Side-chain choices in a minibinder for a Fido domain protein

The target is a Fido domain-containing protein from Bacteroidaceae. Its binding site is a mostly helical surface where aromatic and aliphatic side chains lie among charged ones.

The target sequence, which may be one domain of the protein, is: MQVISLQGSFDSSKGEFRLCGVTADVGGHSYMNYLKVPAKVDELCAILQEKQKTVGAFREQYELSFNAHLNLVTIHPWVDGNGRTVRLLMNYIQFCYHLFPTKIFKEDREEYILSLRQCQDEETNQPFLSFMAGQLKKSLSLEIERFKVSQKKVFSFMF

The starting binder, with 64 residues in two helices, is: MSPDEYFGWLLQNLATALDMLRSLRAKAGGSPEADAEDRQLLRDTKRYGRKLRRAARRARRAAQ

Computed backbone of the complex, before any changes:
């Protein structure tokens, strides 16, 4: 199954990659040298295309989507709009696998940014994956409560 | 998607999120209270999912 096609997501974009250095608003971290950006985006796309062939369980598919977000935001391909674009990529991957879409809550935005910084500082994806799994649990808990109310049923056990 | 299928899908996604949190917290040194709460929620989520599946099978057999 060709679940994910990244060619249209980047090739059809009219946005151009940044031609300058930029610094993160939170934490003061400078992003990679702009000359490296096109090659790193190509490398990410190749990795995603290869990994999509083997991810069969929901957990692996969520991890693919979270790692896609983390890797693309770390490359920081554009002067502006990177956050929105990487979240759209993450949700696109989740949609392709028929997953419940992950959102980032406004009240958790500082923790979101700090988790990304920690991943870069410690060269690990664990802080971000932990934050995103928590956001997924939070949004699912709210949707389950909304659904139970909308059905006017008694789910007498746990929800 | 029927309401029961939708709810089962939500529960499957919730179980996935809980499994991820459990394993990621273990690697990070854990939070015993958060881990205990999430383990209980995971057990309840799986138990209720099994009840939903059994009820659906009984309903299908009764309709045959």

Every structure, contact and effect on binding here is computed rather than measured. Each design makes replacements in the working design, the best binder so far, which is initially the starting sequence.

Is L14W+L18Q+R47Y better, worse or the same for predicted binding? In the binder's first helix, L14 lies against target K137, L140, I144 and F159, and L18 against K137; second-helix R47 has no lasting contact.

About the same, by prediction, so the starting sequence stays. W14 trades target F159 for a hydrogen bond to S141, and Q18 hydrogen-bonds to K137. Added hydrogen bonds need not help, perhaps because they replace bonds to water.

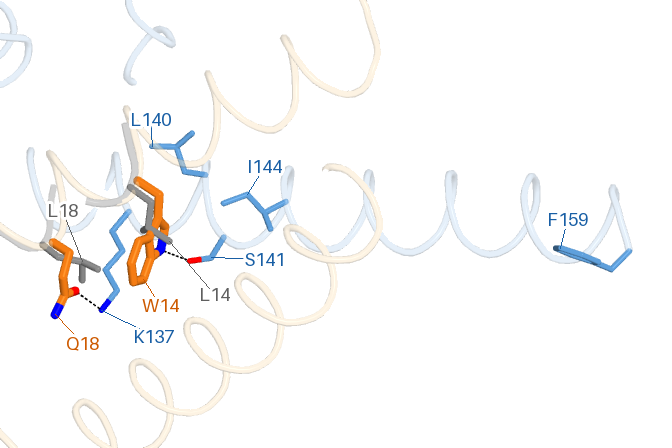
L14W+L18Q near target K137, L140, S141 and I144, with old side chains gray, new ones orange and target residues blue. Each close-up shows one of several predicted models, with close polar atoms joined by dashes; the text follows the consensus of the predictions, so the two can differ.

What does Y6E+K51R do to binding? First-helix Y6 hydrogen-bonds to target E143 and rests on F147, while second-helix K51 has no regular partner.

Predicted binding is essentially unchanged, and neither replacement is kept. E6 retains target F147 but loses the hydrogen bond, and R51 reaches F159. That bond may be dispensable, or its loss offset.

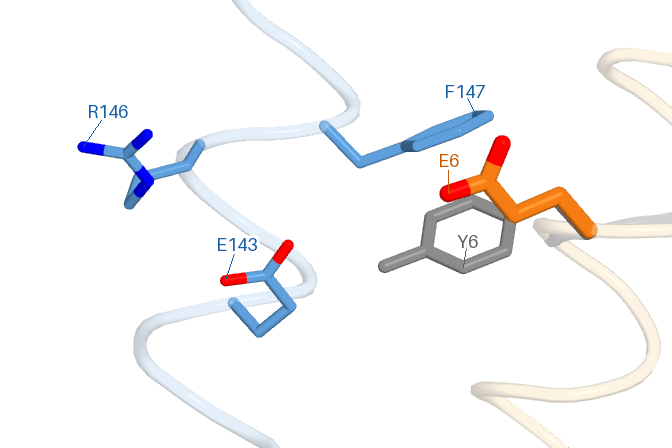
Y6E beside target E143, R146 and F147.

True or false: Y6H+W9F+D38F is predicted to bind less well than the working design? Y6 meets target E143 and F147. First-helix W9 nestles against target loop residues H98, L99 and F100, hydrogen-bonding to the H98 backbone, and second-helix D38 forms a salt bridge with K137.

True, predicted binding is far weaker. H6 keeps only target F147, F9 keeps only F100, and F38 finds no partner. Losing these polar links together probably explains the drop.

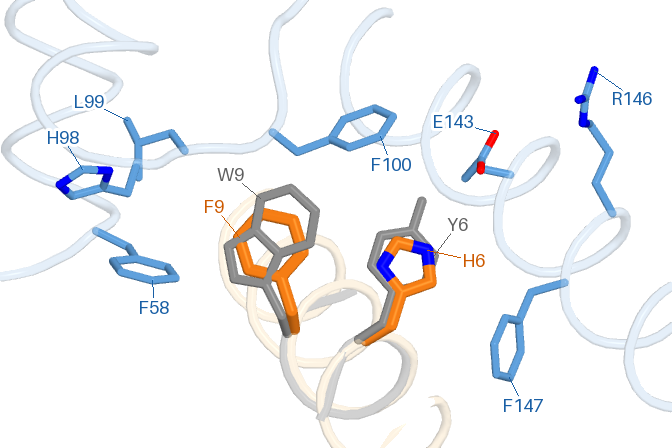
W9F+Y6H with target H98, L99, F100, E143 and F147.

What is the verdict on M20W+Y48M? First-helix M20 touches target R59 and F66, and second-helix Y48 touches F155 and F157.

Beneficial in the prediction, and this becomes the working design. W20 spreads across target R59, Y62, E63, F66 and L129, while M48 only grazes K148. The broad indole ring plausibly fills this partly aromatic patch better than methionine, although removing Y48 could also contribute.

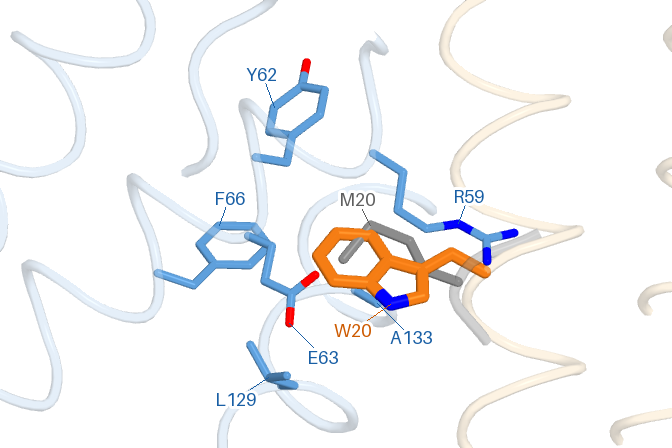
M20W among target R59, Y62, E63, F66 and L129.

Should you worry that A17L+W20N might wreck predicted binding? First-helix A17 sits against target L136, next to the patch that W20 covers.

Yes, binding is predicted to be far worse. The binder cannot be placed reliably, so its new contacts are unknown. Small, polar asparagine probably cannot stand in for the ring, and leucine may crowd position 17.

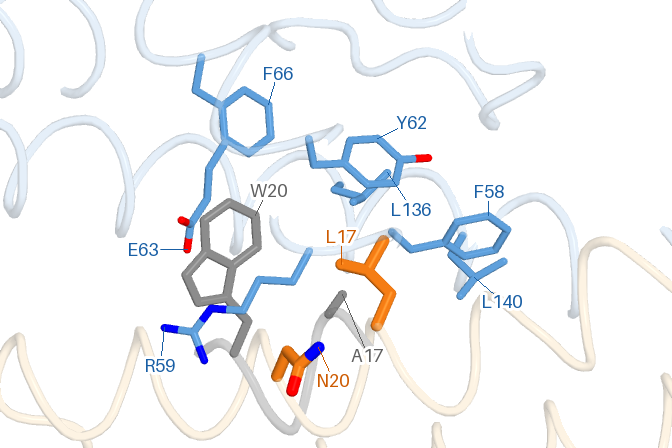
W20N+A17L with target R59, Y62, F66 and L136.

Is T16D+L18Y+K51E better than, worse than or level with the working design? First-helix T16 contacts target F58 and R59, L18 contacts K137, and K51 brushes M158 and F159.

Much worse, as modelled. D16 keeps target F58 but loses R59 despite their opposite charges, Y18 stays on K137, and E51 makes no lasting contact. One possible cost is stripping water from a carboxylate beside the F58 ring.

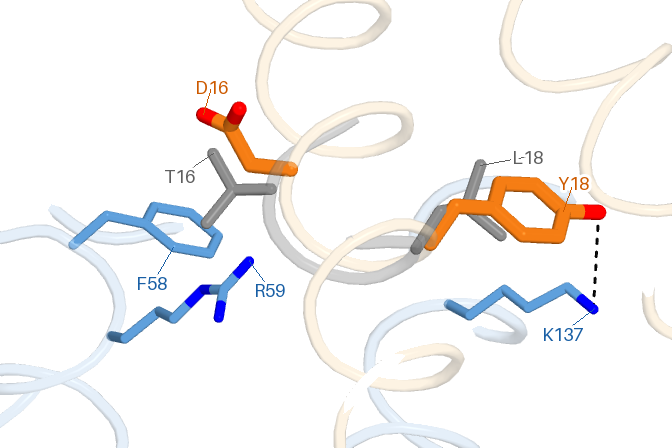
T16D+L18Y near target F58, R59 and K137.

How does P3W+W20H affect binding? P3, early in the first helix, leans on target F147, while W20 covers the patch around Y62 and F66.

It severely impairs predicted binding, leaving no trustworthy arrangement of the complex. Histidine is aromatic but may be too small and polar for this patch; the bulky W3 could share the blame.

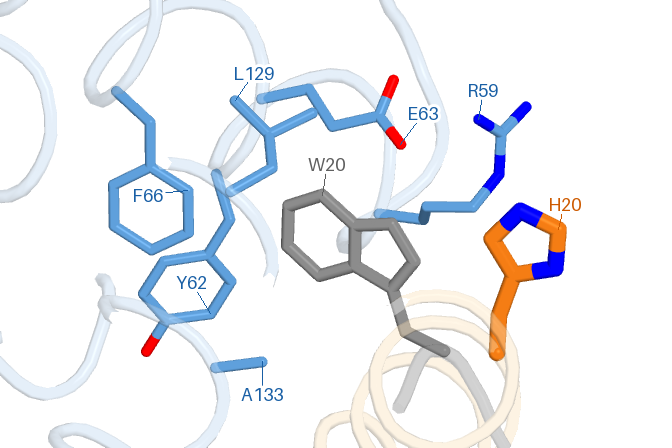
W20H with target R59, Y62, E63 and F66.

True or false: L10Y+W20D+L24W is expected to weaken binding? Along the first helix, L10 fits among target F100, E143 and I144, W20 occupies its patch, and L24 touches L129.

True, the computed loss is large, and the binder's placement is uncertain. Aspartate would put a negative charge near target E63 while removing the ring, and either enlarged side chain might clash.

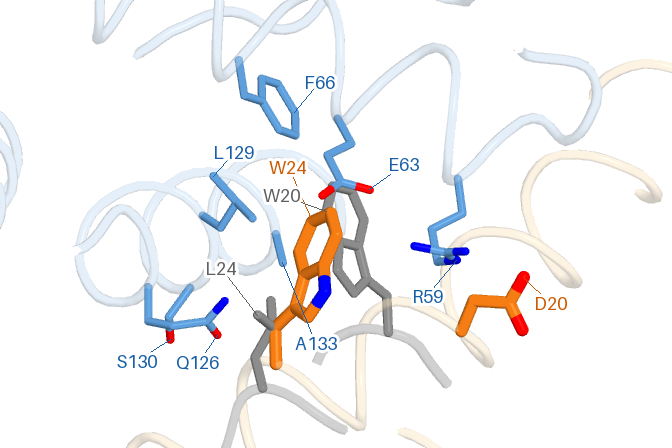
L24W+W20D with target R59, E63, F66, L129 and S130.

What is the verdict on Q12N+L18R+D38Q? First-helix Q12 touches target F58, while L18 and D38 both engage target K137.

Strongly detrimental, by prediction. The binder shifts, and none of the new residues holds a contact. Removing an acid and adding a base near target K137 likely makes that lysine a less welcome neighbor.

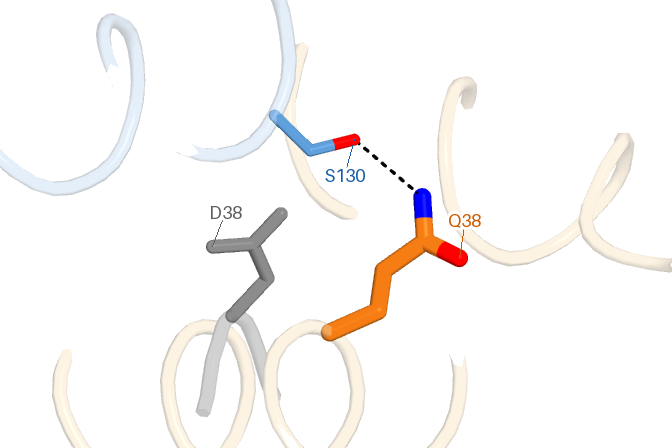
D38Q and target S130, with the old binder superimposed on the new pose.

Is there reason to fear D19Y+L24Q? First-helix D19 skims target R59, and L24 rests on L129.

No, predicted binding hardly moves, and the working design stays. Y19 has no regular partner, while Q24 hydrogen-bonds to target Q126 and S130. Those polar neighbors may let position 24 accept an amide as readily as leucine.

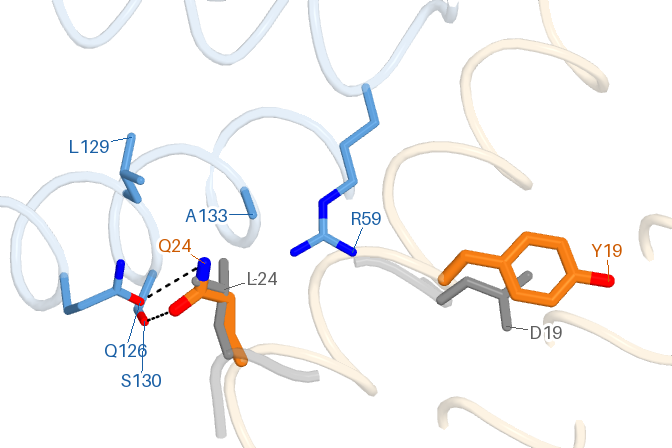
L24Q+D19Y near target R59, Q126, L129 and S130.

Does L14S+A17Y come out better, worse or the same? L14 lies against target K137, L140 and I144, and A17 against L136.

Worse, in the prediction. The binder sits differently, with S14 by target Y62 and L136, and Y17 against R59, Y62, F66 and L136. Tyrosine thus takes part of the patch W20 covers in the working design, suggesting that added bulk at 17, lost packing at 14, or both upset the fit.

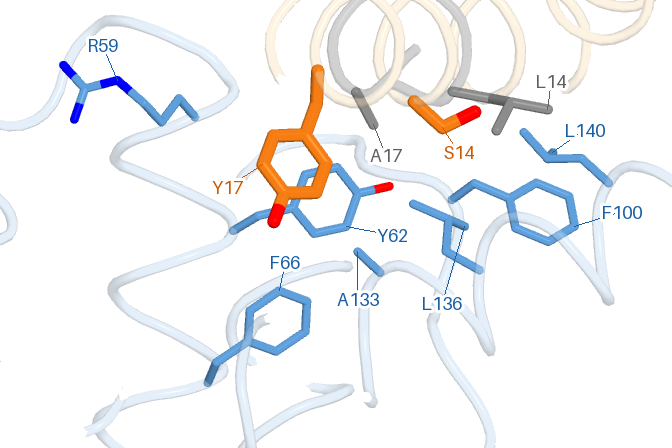
A17Y+L14S with target R59, Y62, F66 and L136, the old binder overlaid on the new pose.

What does T16V+L21I+M48F do to binding? T16 touches target F58 and R59, first-helix L21 touches A133, G134 and K137, and M48 just reaches K148.

It enhances predicted binding and becomes the working design. V16 keeps the same partners, I21 keeps target A133 and K137, and F48 settles against F147, K148 and Q151. Binder N13 also regains a hydrogen bond to the target F100 backbone. Valine may suit F58 by swapping a hydroxyl for a methyl, and F48 may anchor the second helix, but their shares cannot be separated.

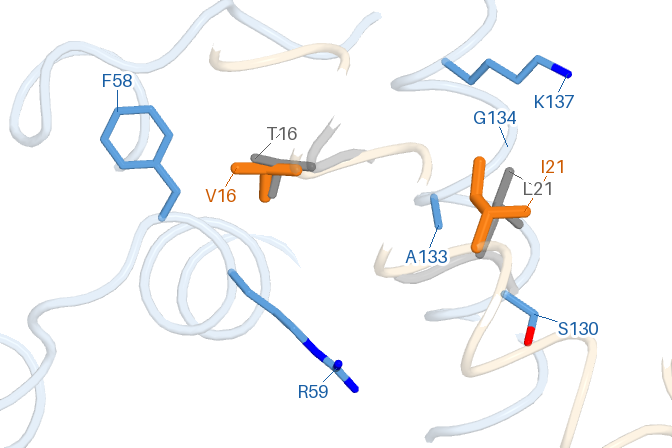
L21I+T16V beside target F58, R59, A133 and K137.

True or false: W20M+F48Y falls short of the working design? W20 now contacts target R59, Y62, E63 and F66, and F48 contacts F147, K148 and Q151.

True, restoring these starting residues is predicted to weaken binding greatly. M20 touches target R59, F66 and A133 but misses Y62 and E63, while Y48 moves to F155 and F157. Second-helix T45 and L52 lose contacts too, so both helices probably suffer.

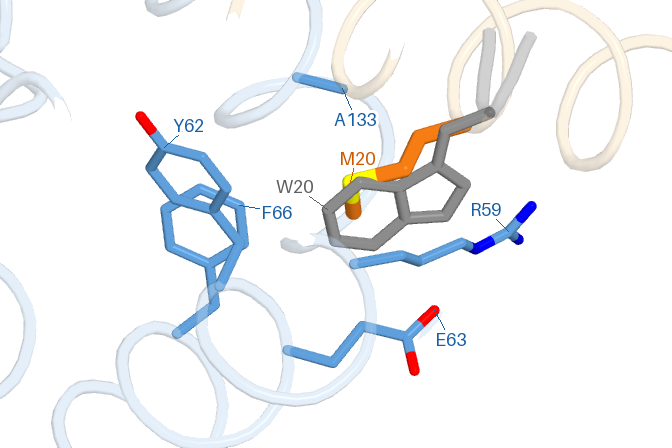
W20M among target R59, Y62, E63, F66 and A133.

What is the verdict on V16L+L41A+A55L? V16 sits on target F58 and R59. In the second helix, L41 lightly meets target K137 and S141, and A55 grazes F155.

Highly detrimental, as computed. L16 keeps only target F58, A41 loses touch, and L55 reaches M158. Binder W9 and N13 lose their hydrogen bonds to the target, so the longer leucine at 16 may be nudging the first helix out of position.

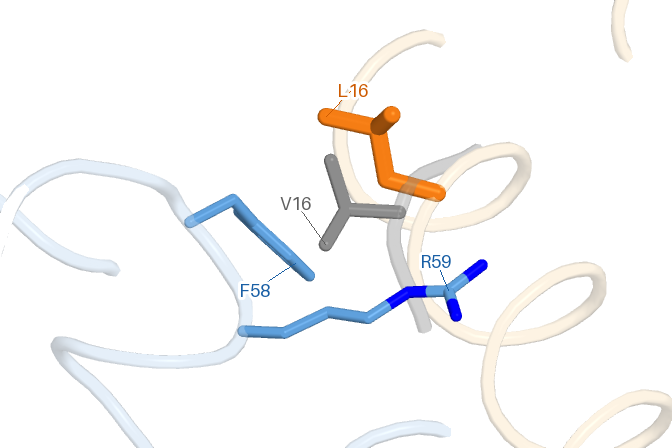
V16L beside target F58 and R59.

Should F7R+W9F be a worry? First-helix F7 lies on target I144 and F147, and W9 touches L99 and F100 while bonding to the H98 backbone.

Yes, binding is expected to worsen. R7 keeps target F147 but loses I144. F9 preserves the loop packing but lacks the indole NH needed for the hydrogen bond. Either loss could account for the decline.

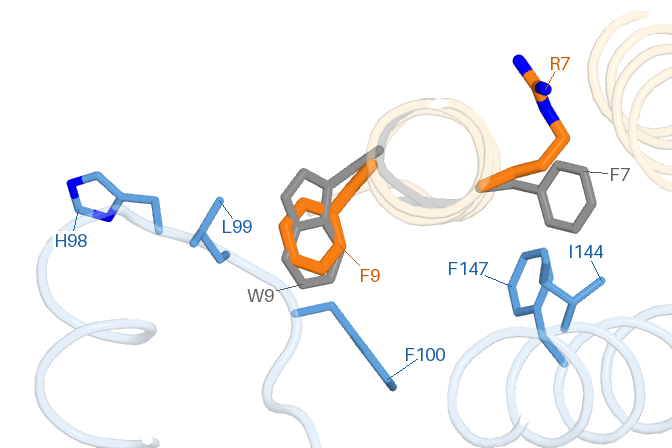
W9F+F7R with target H98, L99, F100, I144 and F147.

Is F7W+I21Y+K27Y better, worse or no different? F7 contacts target I144 and F147, I21 contacts A133 and K137, and first-helix K27 brushes Q126.

Far worse, by prediction. W7 adds target K148, Y21 adds G134, and Y27 lies on Q126 and P127, yet binder L14, T45 and L52 lose contacts. The larger rings may prop the surfaces apart, though the contacts alone do not explain so steep a fall.

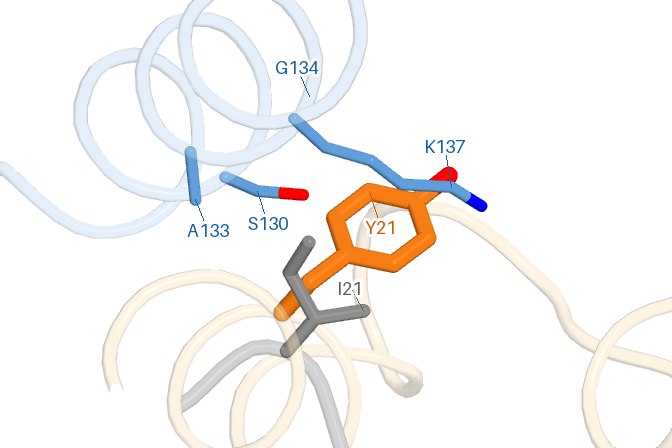
I21Y near target S130, A133, G134 and K137.

What effect does L10Y+W20N+S23Y have? L10 sits among target F100, E143 and I144, W20 covers the Y62 patch, and first-helix S23 skims R59.

It sharply impairs modelled binding, with no dependable placement from which to read contacts. Losing tryptophan is a likely cause, and tyrosine may also be too large for position 10.

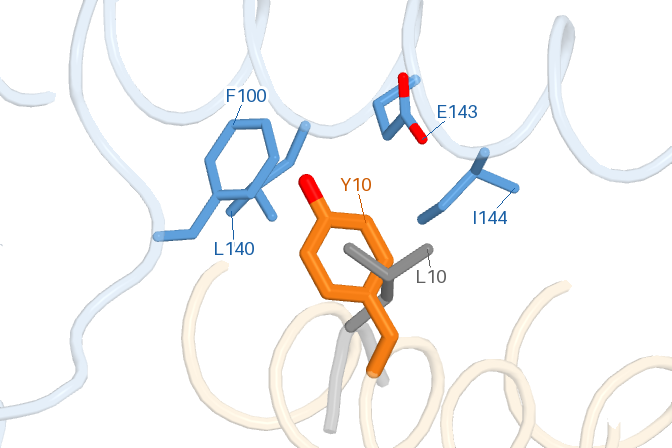
L10Y with target F100, L140, E143 and I144, the variant overlaid on the earlier design's pose.

True or false: L10V+N13M+L18F is predicted to bind less well? L10 touches target F100, E143 and I144, and L18 touches K137. First-helix N13 lies among target F58, F100 and L140, hydrogen-bonding to Y62 and the F100 backbone.

True, predicted binding is weaker. V10 loses target F100, F18 remains on K137, and M13 meets F58, Y62, L99 and L140 without either hydrogen bond. Nonpolar packing may be a poor substitute for a well-placed amide, and valine may leave a gap.

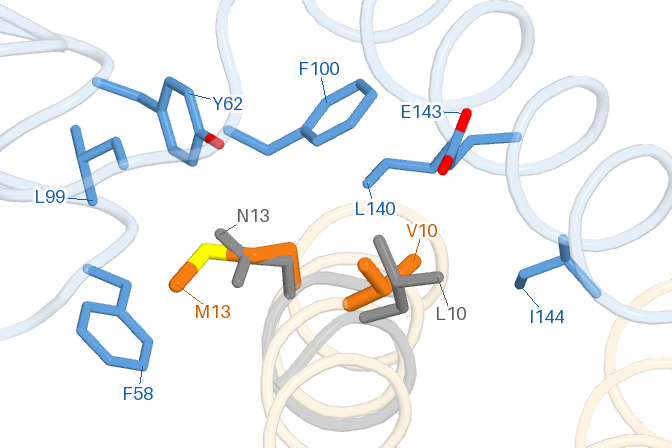
N13M+L10V among target F58, Y62, F100, L140 and I144.

The best design overall carries T16V+M20W+L21I+Y48F relative to the start. It is predicted to bind far better than the starting binder, and its interface is modelled with confidence.

Its sequence is: MSPDEYFGWLLQNLAVALDWIRSLRAKAGGSPEADAEDRQLLRDTKRFGRKLRRAARRARRAAQ

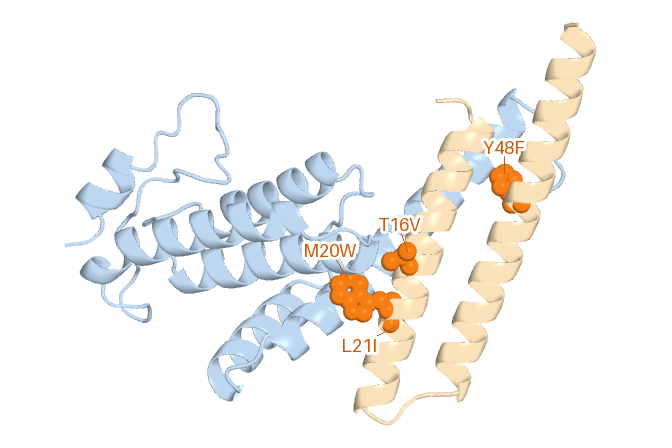
The whole final complex, with the target pale blue, the binder pale orange and side chains that differ from the start as orange spheres.

The predictions favor a largely hydrophobic first helix with tryptophan at binder position 20, against target R59, Y62, E63 and F66. Every design that gives up this tryptophan fares far worse, though always alongside other replacements. On the second helix, they favor phenylalanine at 48, beside target F147, K148 and Q151.

Around these rings, the favored binder keeps F7, L10 and L14 against target I144, and compact V16, A17 and I21 further along. It also retains specific polar links: W9 to the target H98 backbone, N13 to target Y62 and the F100 backbone, and D38 to target K137. Binder positions 19 and 47 appear tolerant, and glutamate at 6, tryptophan at 14 and glutamine at 18 or 24 also seem acceptable.

With the caution that no replacement is tested alone, the predictions argue against shrinking binder position 20, adding bulk at 16, 17 or 21, resizing L10, placing charge at 7 or 16, and giving up the polar links of W9, N13 and D38.